# Reshaping a nanobody against a MoaD/ThiS family protein

The target, a MoaD/ThiS family protein from the Nitrospinae/Tectomicrobia group: MKIQLRLYADFEEKMPSTLEEDGSASIEFEKGAEVKDILDRYKISYEDAYVILLNGRHAKKETLLIEGAELCIFPPVVGG

The starting nanobody: EVQLVESGGGLVQAGGSLRLSCVASGIDISRGFVAWYRQPPGNERDWVATILGGGPYYADSVKGRFTVSRDNAKNTLYLQMNSLEPEDTATYYCWDHEGDIWGQGTLVTVSS

Computed backbone of the complex, before any changes:
Amino acid sequence: MKIQLRLYADFEEKMPSTLEEDGSASIEFEKGAEVKDILDRYKISYEDAYVILLNGRHAKKETLLIEGAELCIFPPVVGG
Amino acid sequence: EVQLVESGGGLVQAGGSLRLSCVASGIDISRGFVAWYRQPPGNERDWVATILGGGPYYADSVKGRFTVSRDNAKNTLYLQMNSLEPEDTATYYCWDHEGDIWGQGTLVTVSS
């Protein structure tokens, strides 16, 4: 199964080297995978996945991935 | 009490512009993830734009047409919407991650 991945802000450096024209990355994994499997692959702690959007809608680390979906992950603000 | 109040919605012709405001009370939205979402008729709320850290971020469907900004002194989030299209018709909501709170929404209708 394939999804389009976008990692924002401080996570941008974790993006794969090969990107689509729109700046997303097409990535593959097994059916039944969850958002947390992506977090594990890209070494993003579950606490650092501050906002997760699947097809533009709020998702959680336990949310099942959907074929062809766009997954967006934002980090926390570093401060203080 | 804590609330977010959206305003600025209305009826506009395709190609037109609107500026939405989200005024926060009882919660500080000057830091963290604060965002605009929209709910087209009969659909779920979809992310539109956010301010986080050093910059704004946009859904692909609105890039180049919408500008999100925040006035920290007024504790207000703005959405400048240009080149509006009928598919932009929706109720627009403001959401703050830290407070996990939504506003009541403001209706935007774009006629062809």

The site spans target strand residues R6, Y8, Y50, V51, L53, E70 and F74, and loop residues A9, D22, G56, R57, H58, P75, P76 and V77. Every structure and every verdict on binding here is computed rather than measured. Numbering runs sequentially along each chain, not by an antibody scheme, and replacements are always in the binder.

## Round 1

CDR1's F33 rests against target Y50, V51 and F74, and CDR2's T50 against target F74. Is F33->Y/T50->G favourable or unfavourable for predicted binding?

Strongly unfavourable, with no reliable placement on the target. A buried hydroxyl or the loss of threonine's packing could be responsible.

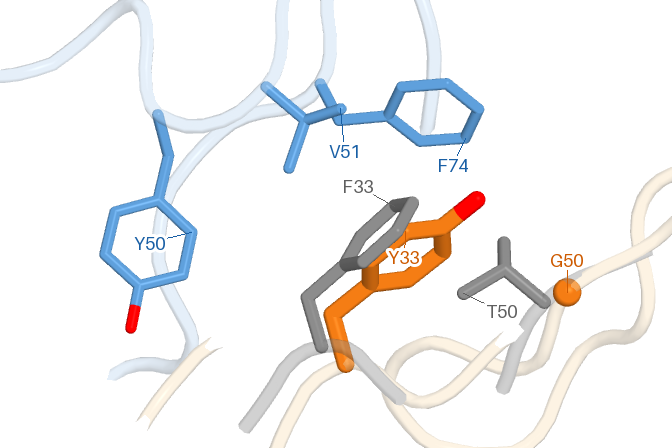
F33->Y/T50->G beside target Y50, V51 and F74, with old side chains gray, new ones orange and target residues blue. Here and below, any dashes link polar atoms that lie close in one sampled model; the text counts only contacts that most of the models share.

## Round 2

G32 grazes target V77, F33 meets the Y50/V51/F74 patch, and CDR3's W95 lies against target V51 and H58. Would G32->W/F33->L/W95->Y be a step backward?

Yes, predicted binding worsens greatly, and the complex becomes uncertain. Crowding at 32 or thinner packing at 95 is plausible, but no replacement is isolated.

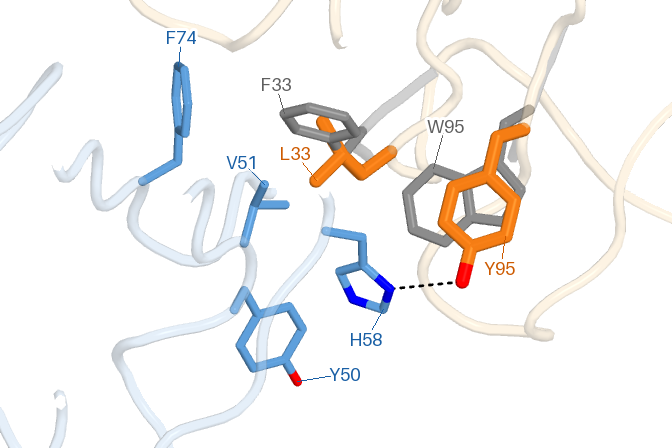
F33->L/W95->Y with target Y50, V51, H58 and F74.

## Round 3

F33, L52 and Y57 all touch target F74; L52 also reaches target V77, and Y57 target Y8 and A9. If F33->W/L52->Y/Y57->S were the only difference, would binding remain the same?

No, it is predicted to decrease, and no dependable arrangement emerges. Enlarging two side chains while shrinking a third may spoil the fit around target F74.

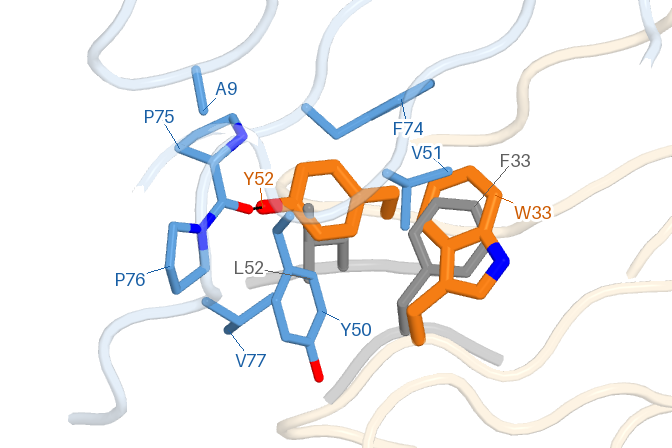
F33->W/L52->Y with target Y50, V51, F74 and V77.

## Round 4

E98 in CDR3 has no lasting partner on the target. Is E98->D an upgrade?

No, it is a sideways move in predicted binding, and is not kept. The shorter acid hydrogen-bonds to target Y50, perhaps gaining little because water can satisfy the same groups.

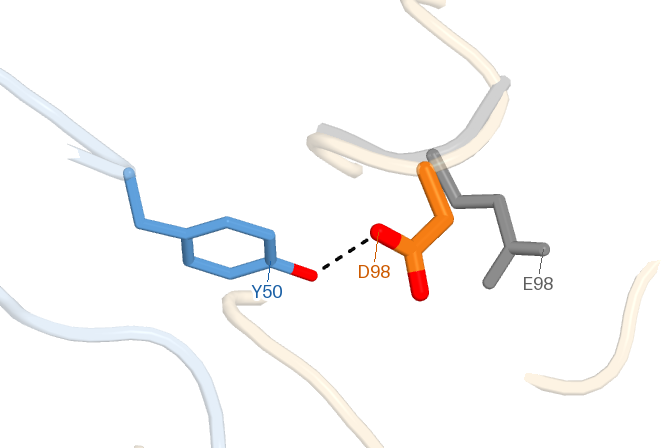
E98->D with target Y50.

## Round 5

R31 brushes target G79, L52 covers target F74 and V77, and W95 meets target V51 and H58. Does R31->N/L52->E/W95->N make a stronger binder, a weaker one, or no change?

A weaker one, by prediction, with its position unresolved. Putting polar groups in place of two hydrophobic contacts probably costs packing.

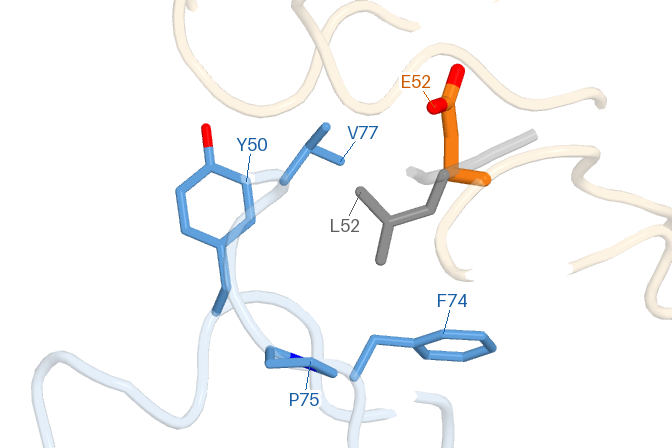
L52->E with target Y50, F74, P75 and V77.

## Round 6

L52 in CDR2 sits against target F74 and V77. Does L52->H weaken or strengthen the grip?

Neither; the modelled grip is essentially unchanged, so leucine stays. Histidine keeps both contacts and adds target P75, hydrogen-bonding to its backbone. The cost of burying a polar ring may offset that bond.

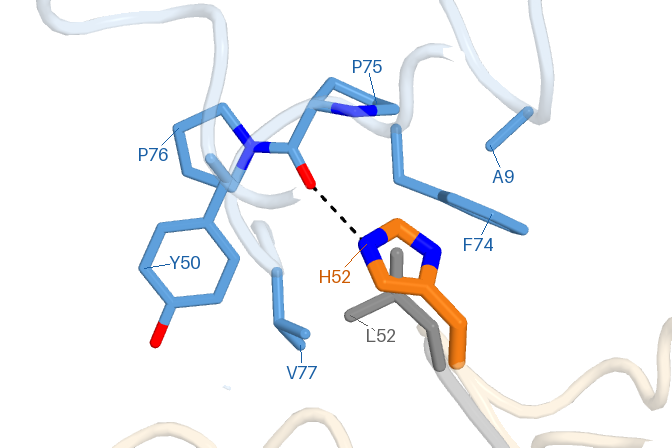
L52->H with target F74, P75, P76 and V77.

## Round 7

G32 skims target V77, F33 touches target Y50, V51 and F74, and Y57 covers target Y8, A9 and F74. Is G32->R/F33->L/Y57->V favourable or unfavourable?

Very unfavourable in the prediction, which finds no convincing complex. Arginine may crowd CDR1, and valine may fall short of tyrosine's partners.

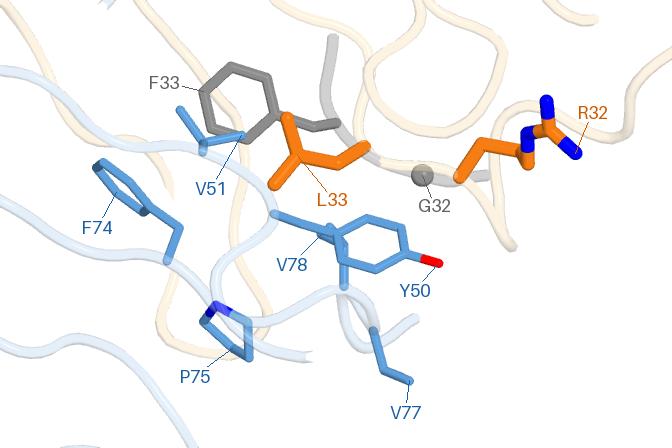
G32->R/F33->L with target Y50, V51, F74 and V77.

## Round 8

G32 grazes target V77 and E98 lacks a regular partner. CDR3's H97 leans on target Y50 and V51, hydrogen-bonding to Y50's side chain and backbone. Would G32->T/H97->R/E98->D be a step backward?

No, it is a predicted step forward and becomes the working design. R97 keeps the packing and backbone bond, D98 bonds to target Y50, and T32 still only grazes target V77. Binder Y57 gains a bond to target A9's backbone, while F33 leaves target Y50. R97 and D98 may share the hold on that tyrosine well, though no single replacement can be credited.

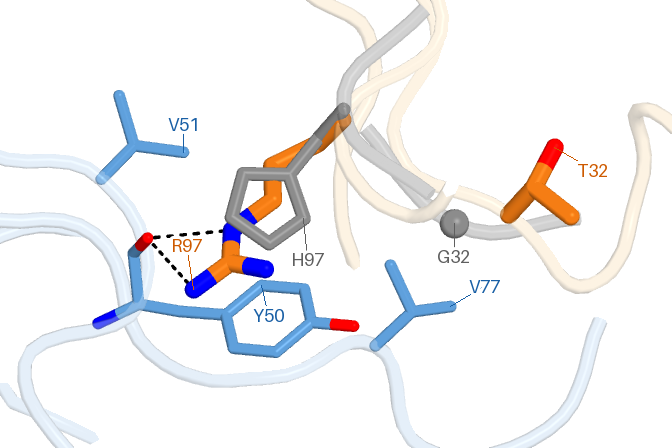
G32->T/H97->R with target Y50, V51 and V77.

## Round 9

F33 now contacts target V51, F74 and V77, and D98 bonds to target Y50. With F33->I/D98->G, would binding remain the same?

No, it is expected to fall sharply, and the placement becomes unreliable. Glycine cannot make the side-chain bond, and isoleucine's branch near the backbone may fit poorly.

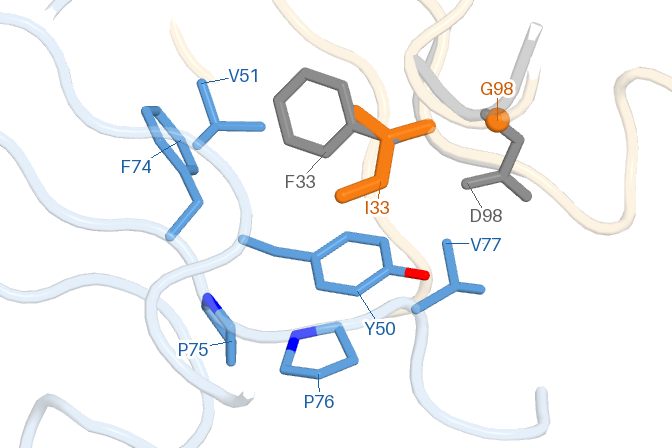
F33->I/D98->G with target Y50, V51, F74 and V77.

## Round 10

In the working design, L52 touches target A9, F74, P75 and V77. Is L52->H an upgrade here?

No, predicted binding moves sideways, and leucine remains. Histidine preserves all these contacts and bonds to target P75's backbone, again apparently an even trade.

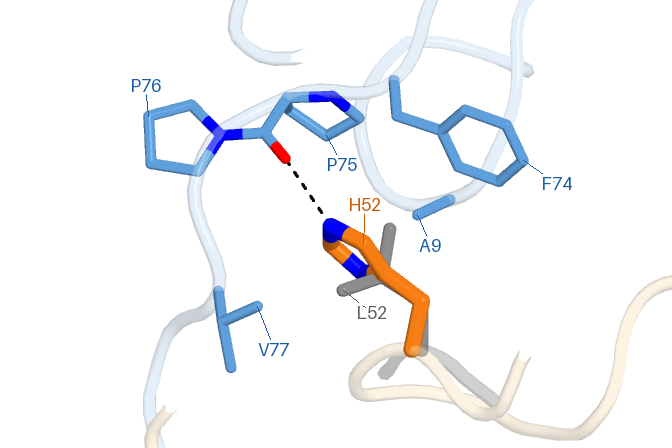
L52->H with target A9, F74, P75 and V77.

## Round 11

F33 meets target V51, F74 and V77. Y57 covers target Y8, A9 and F74, bonding to A9 and E12; R97 holds target Y50 and V51. Where does F33->Y/Y57->M/R97->M belong: stronger, weaker or unchanged?

Much weaker, as computed, with no trustworthy complex. Methionine side chains cannot donate hydrogen bonds, which may hurt at both 57 and 97.

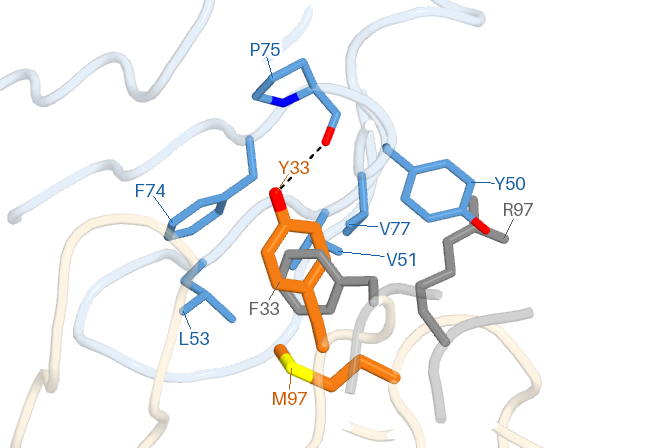
F33->Y/R97->M with target Y50, V51, L53 and F74.

## Round 12

R97 lies along target Y50 and V51 and bonds to Y50's backbone. Does R97->W loosen or tighten the grip?

It greatly loosens the predicted grip, leaving the binding mode uncertain. The broad, rigid indole probably cannot fit where a flexible arginine does.

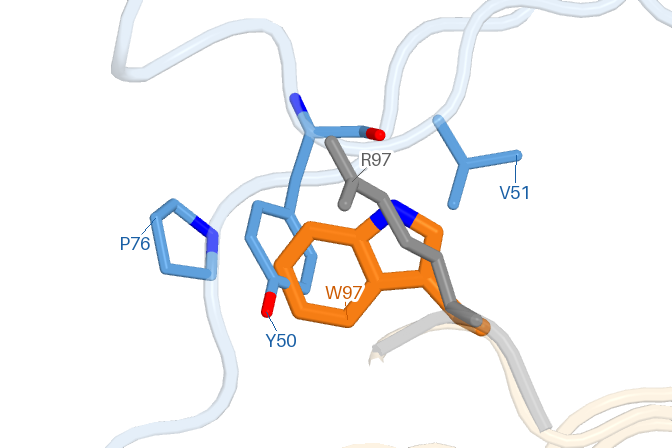
R97->W laid onto the earlier design's pose, with target Y50, V51 and P76.

## Round 13

W95 spans target V51 and H58. Is W95->I favourable or unfavourable?

Highly unfavourable for modelled binding, and no clear placement survives. Hydrophobicity alone seems insufficient; tryptophan's broad face may be needed, consistent with the losses in rounds 2 and 5.

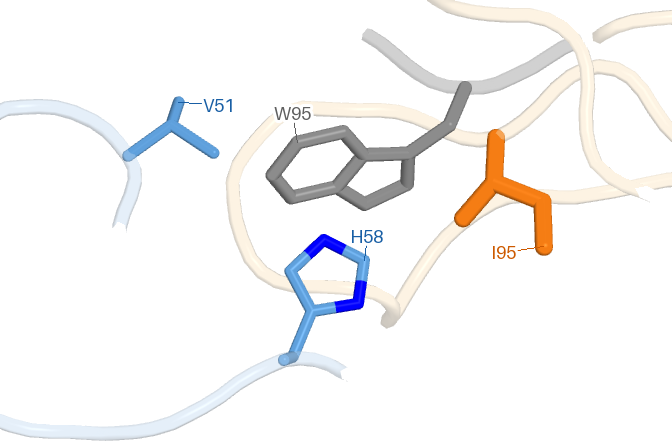
W95->I with target V51 and H58.

## Round 14

R97 contacts target V51 and Y50, including that tyrosine's backbone. Would R97->N set the binder back?

Yes, predicted binding drops steeply. Asparagine still touches both residues and hydrogen-bonds to target Y50, but the backbone bond disappears. Histidine and arginine both make that bond, suggesting that reaching the backbone matters.

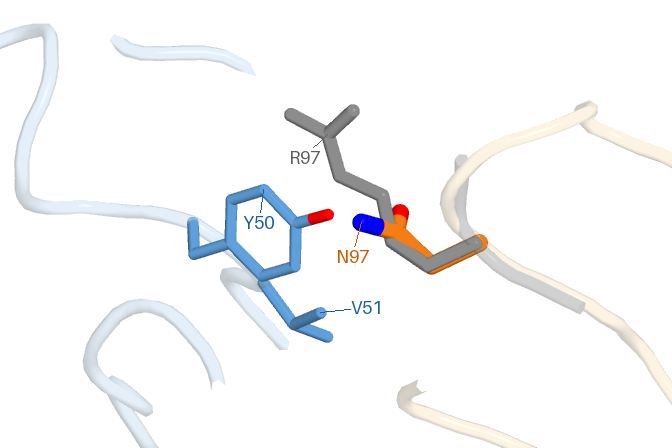
R97->N with target Y50 and V51.

## Round 15

S30 in CDR1 makes no persistent contact with the target. Would S30->W leave binding the same?

Yes, about the same by prediction, and serine stays. Tryptophan merely brushes target V77, probably burying too little surface to help.

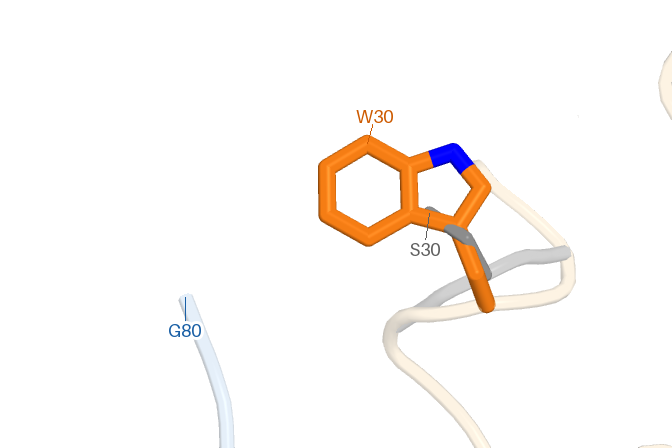
S30->W with target G80.

## Round 16

T32 skims target V77, while F33 rests against target V51, F74 and V77. Is T32->G/F33->L an upgrade?

Yes, a predicted upgrade, and the pair enters the working design. G32 still skims target V77, and L33 keeps target V51 and F74. Binder Y37 gains contact with target L53, while Y57 loses its bond to target A9. The smaller residues may let the surfaces settle together. Leucine's losses in rounds 2 and 7 may therefore reflect its companions, including a bulky residue at 32.

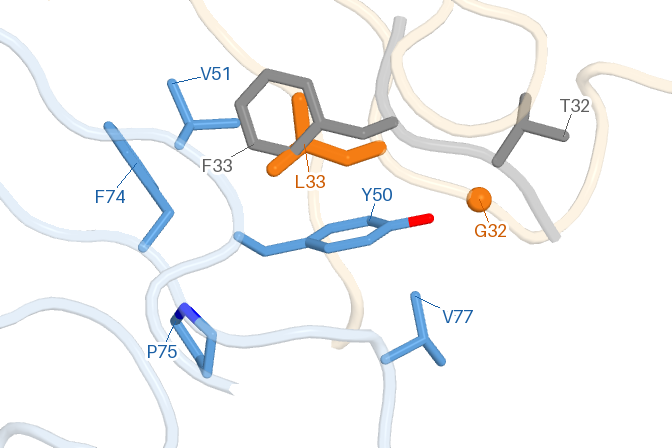
T32->G/F33->L with target V51, F74 and V77.

## Round 17

L52 now touches target F74, P75 and V77. Does L52->H give a stronger, weaker or unchanged binder?

A stronger predicted binder, and histidine is carried forward. It adds contact with target A9 and bonds to the backbones of both P75 and P76, while binder Y57 regains its bond to target A9. The altered CDR1 may let histidine sit better than in rounds 6 and 10, so a neutral replacement can pay off in new surroundings.

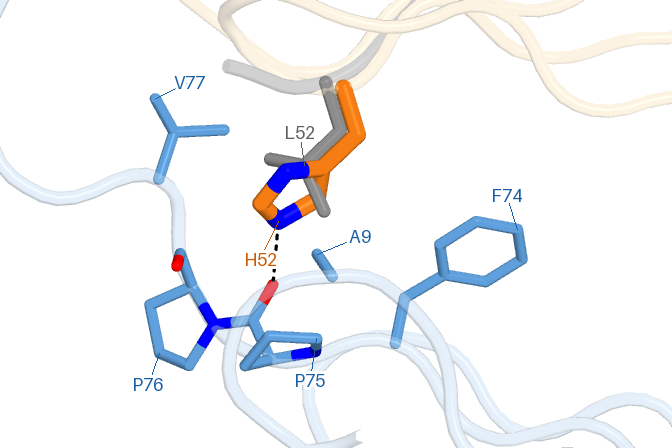
L52->H with target A9, F74, P75, P76 and V77.

## Round 18

G55 in CDR2 has no consistent contact with the target. Does G55->S weaken or strengthen the grip?

It strengthens the computed grip and joins the working design. Serine finds no lasting target partner either, so contacts do not explain the gain. It might stiffen the loop carrying H52 and Y57.

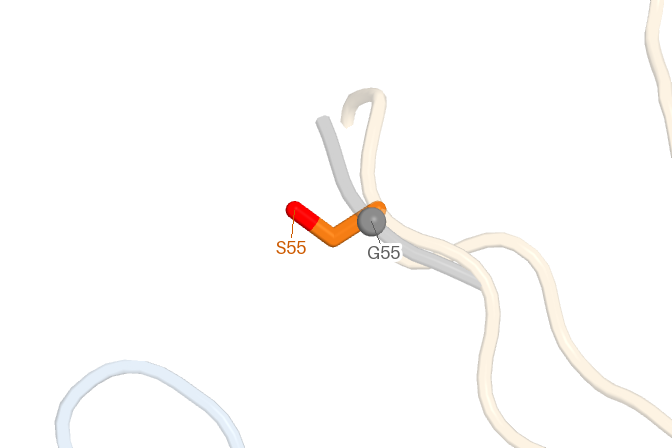
G55->S, with no target residue close enough to draw.

## Round 19

G32 lightly touches target V77. Is G32->M favourable or unfavourable?

Unfavourable for predicted binding, so glycine stays. Methionine makes the same faint contact, which leaves the loss unexplained; extra bulk may disturb CDR1.

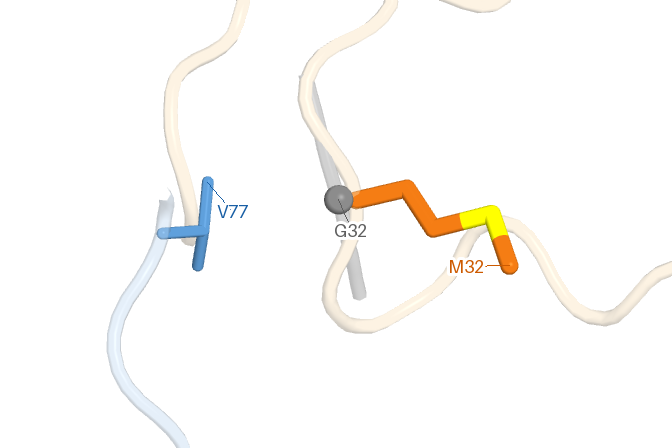
G32->M with target V77.

## What this target wants

The best design comes from round 18 and carries F33->L/L52->H/G55->S/H97->R/E98->D. It is predicted to bind far better than the start, with a confidently modelled interface.

Its sequence: EVQLVESGGGLVQAGGSLRLSCVASGIDISRGLVAWYRQPPGNERDWVATIHGGSPYYADSVKGRFTVSRDNAKNTLYLQMNSLEPEDTATYYCWDRDGDIWGQGTLVTVSS

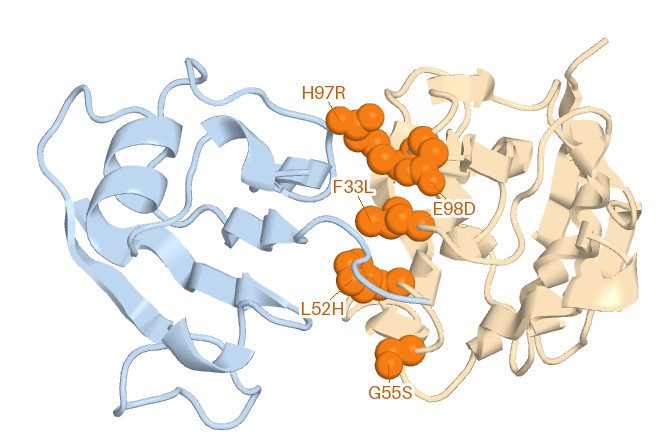
The final complex, with the target pale blue, the binder pale orange and side chains that differ from the start as orange spheres.

The predictions favour hydrophobic cover for target V51 and F74, supplied by binder L33, T50, Y57 and a broad aromatic at 95. Around that core they favour donors that reach the target's backbone: H52 to P75 and P76, Y57 to A9, and R97 to Y50. Binder D98 adds a bond to target Y50, and serine is preferred to glycine at 55.

The framework contributes too, although these positions go untested. Binder W47 and Y37 meet target L53, Y37 and W102 meet target H58, and W47 pairs backbones with target G56. Binder acids E44 and D46 form salt bridges with target R57, as D60 does with target R6.

The predictions argue against bulk at 32, a smaller side chain at 95, and tryptophan or asparagine at 97. Tyrosine, tryptophan or isoleucine at 33 and replacements of Y57 also fare poorly, but only in combinations, so those warnings are less certain.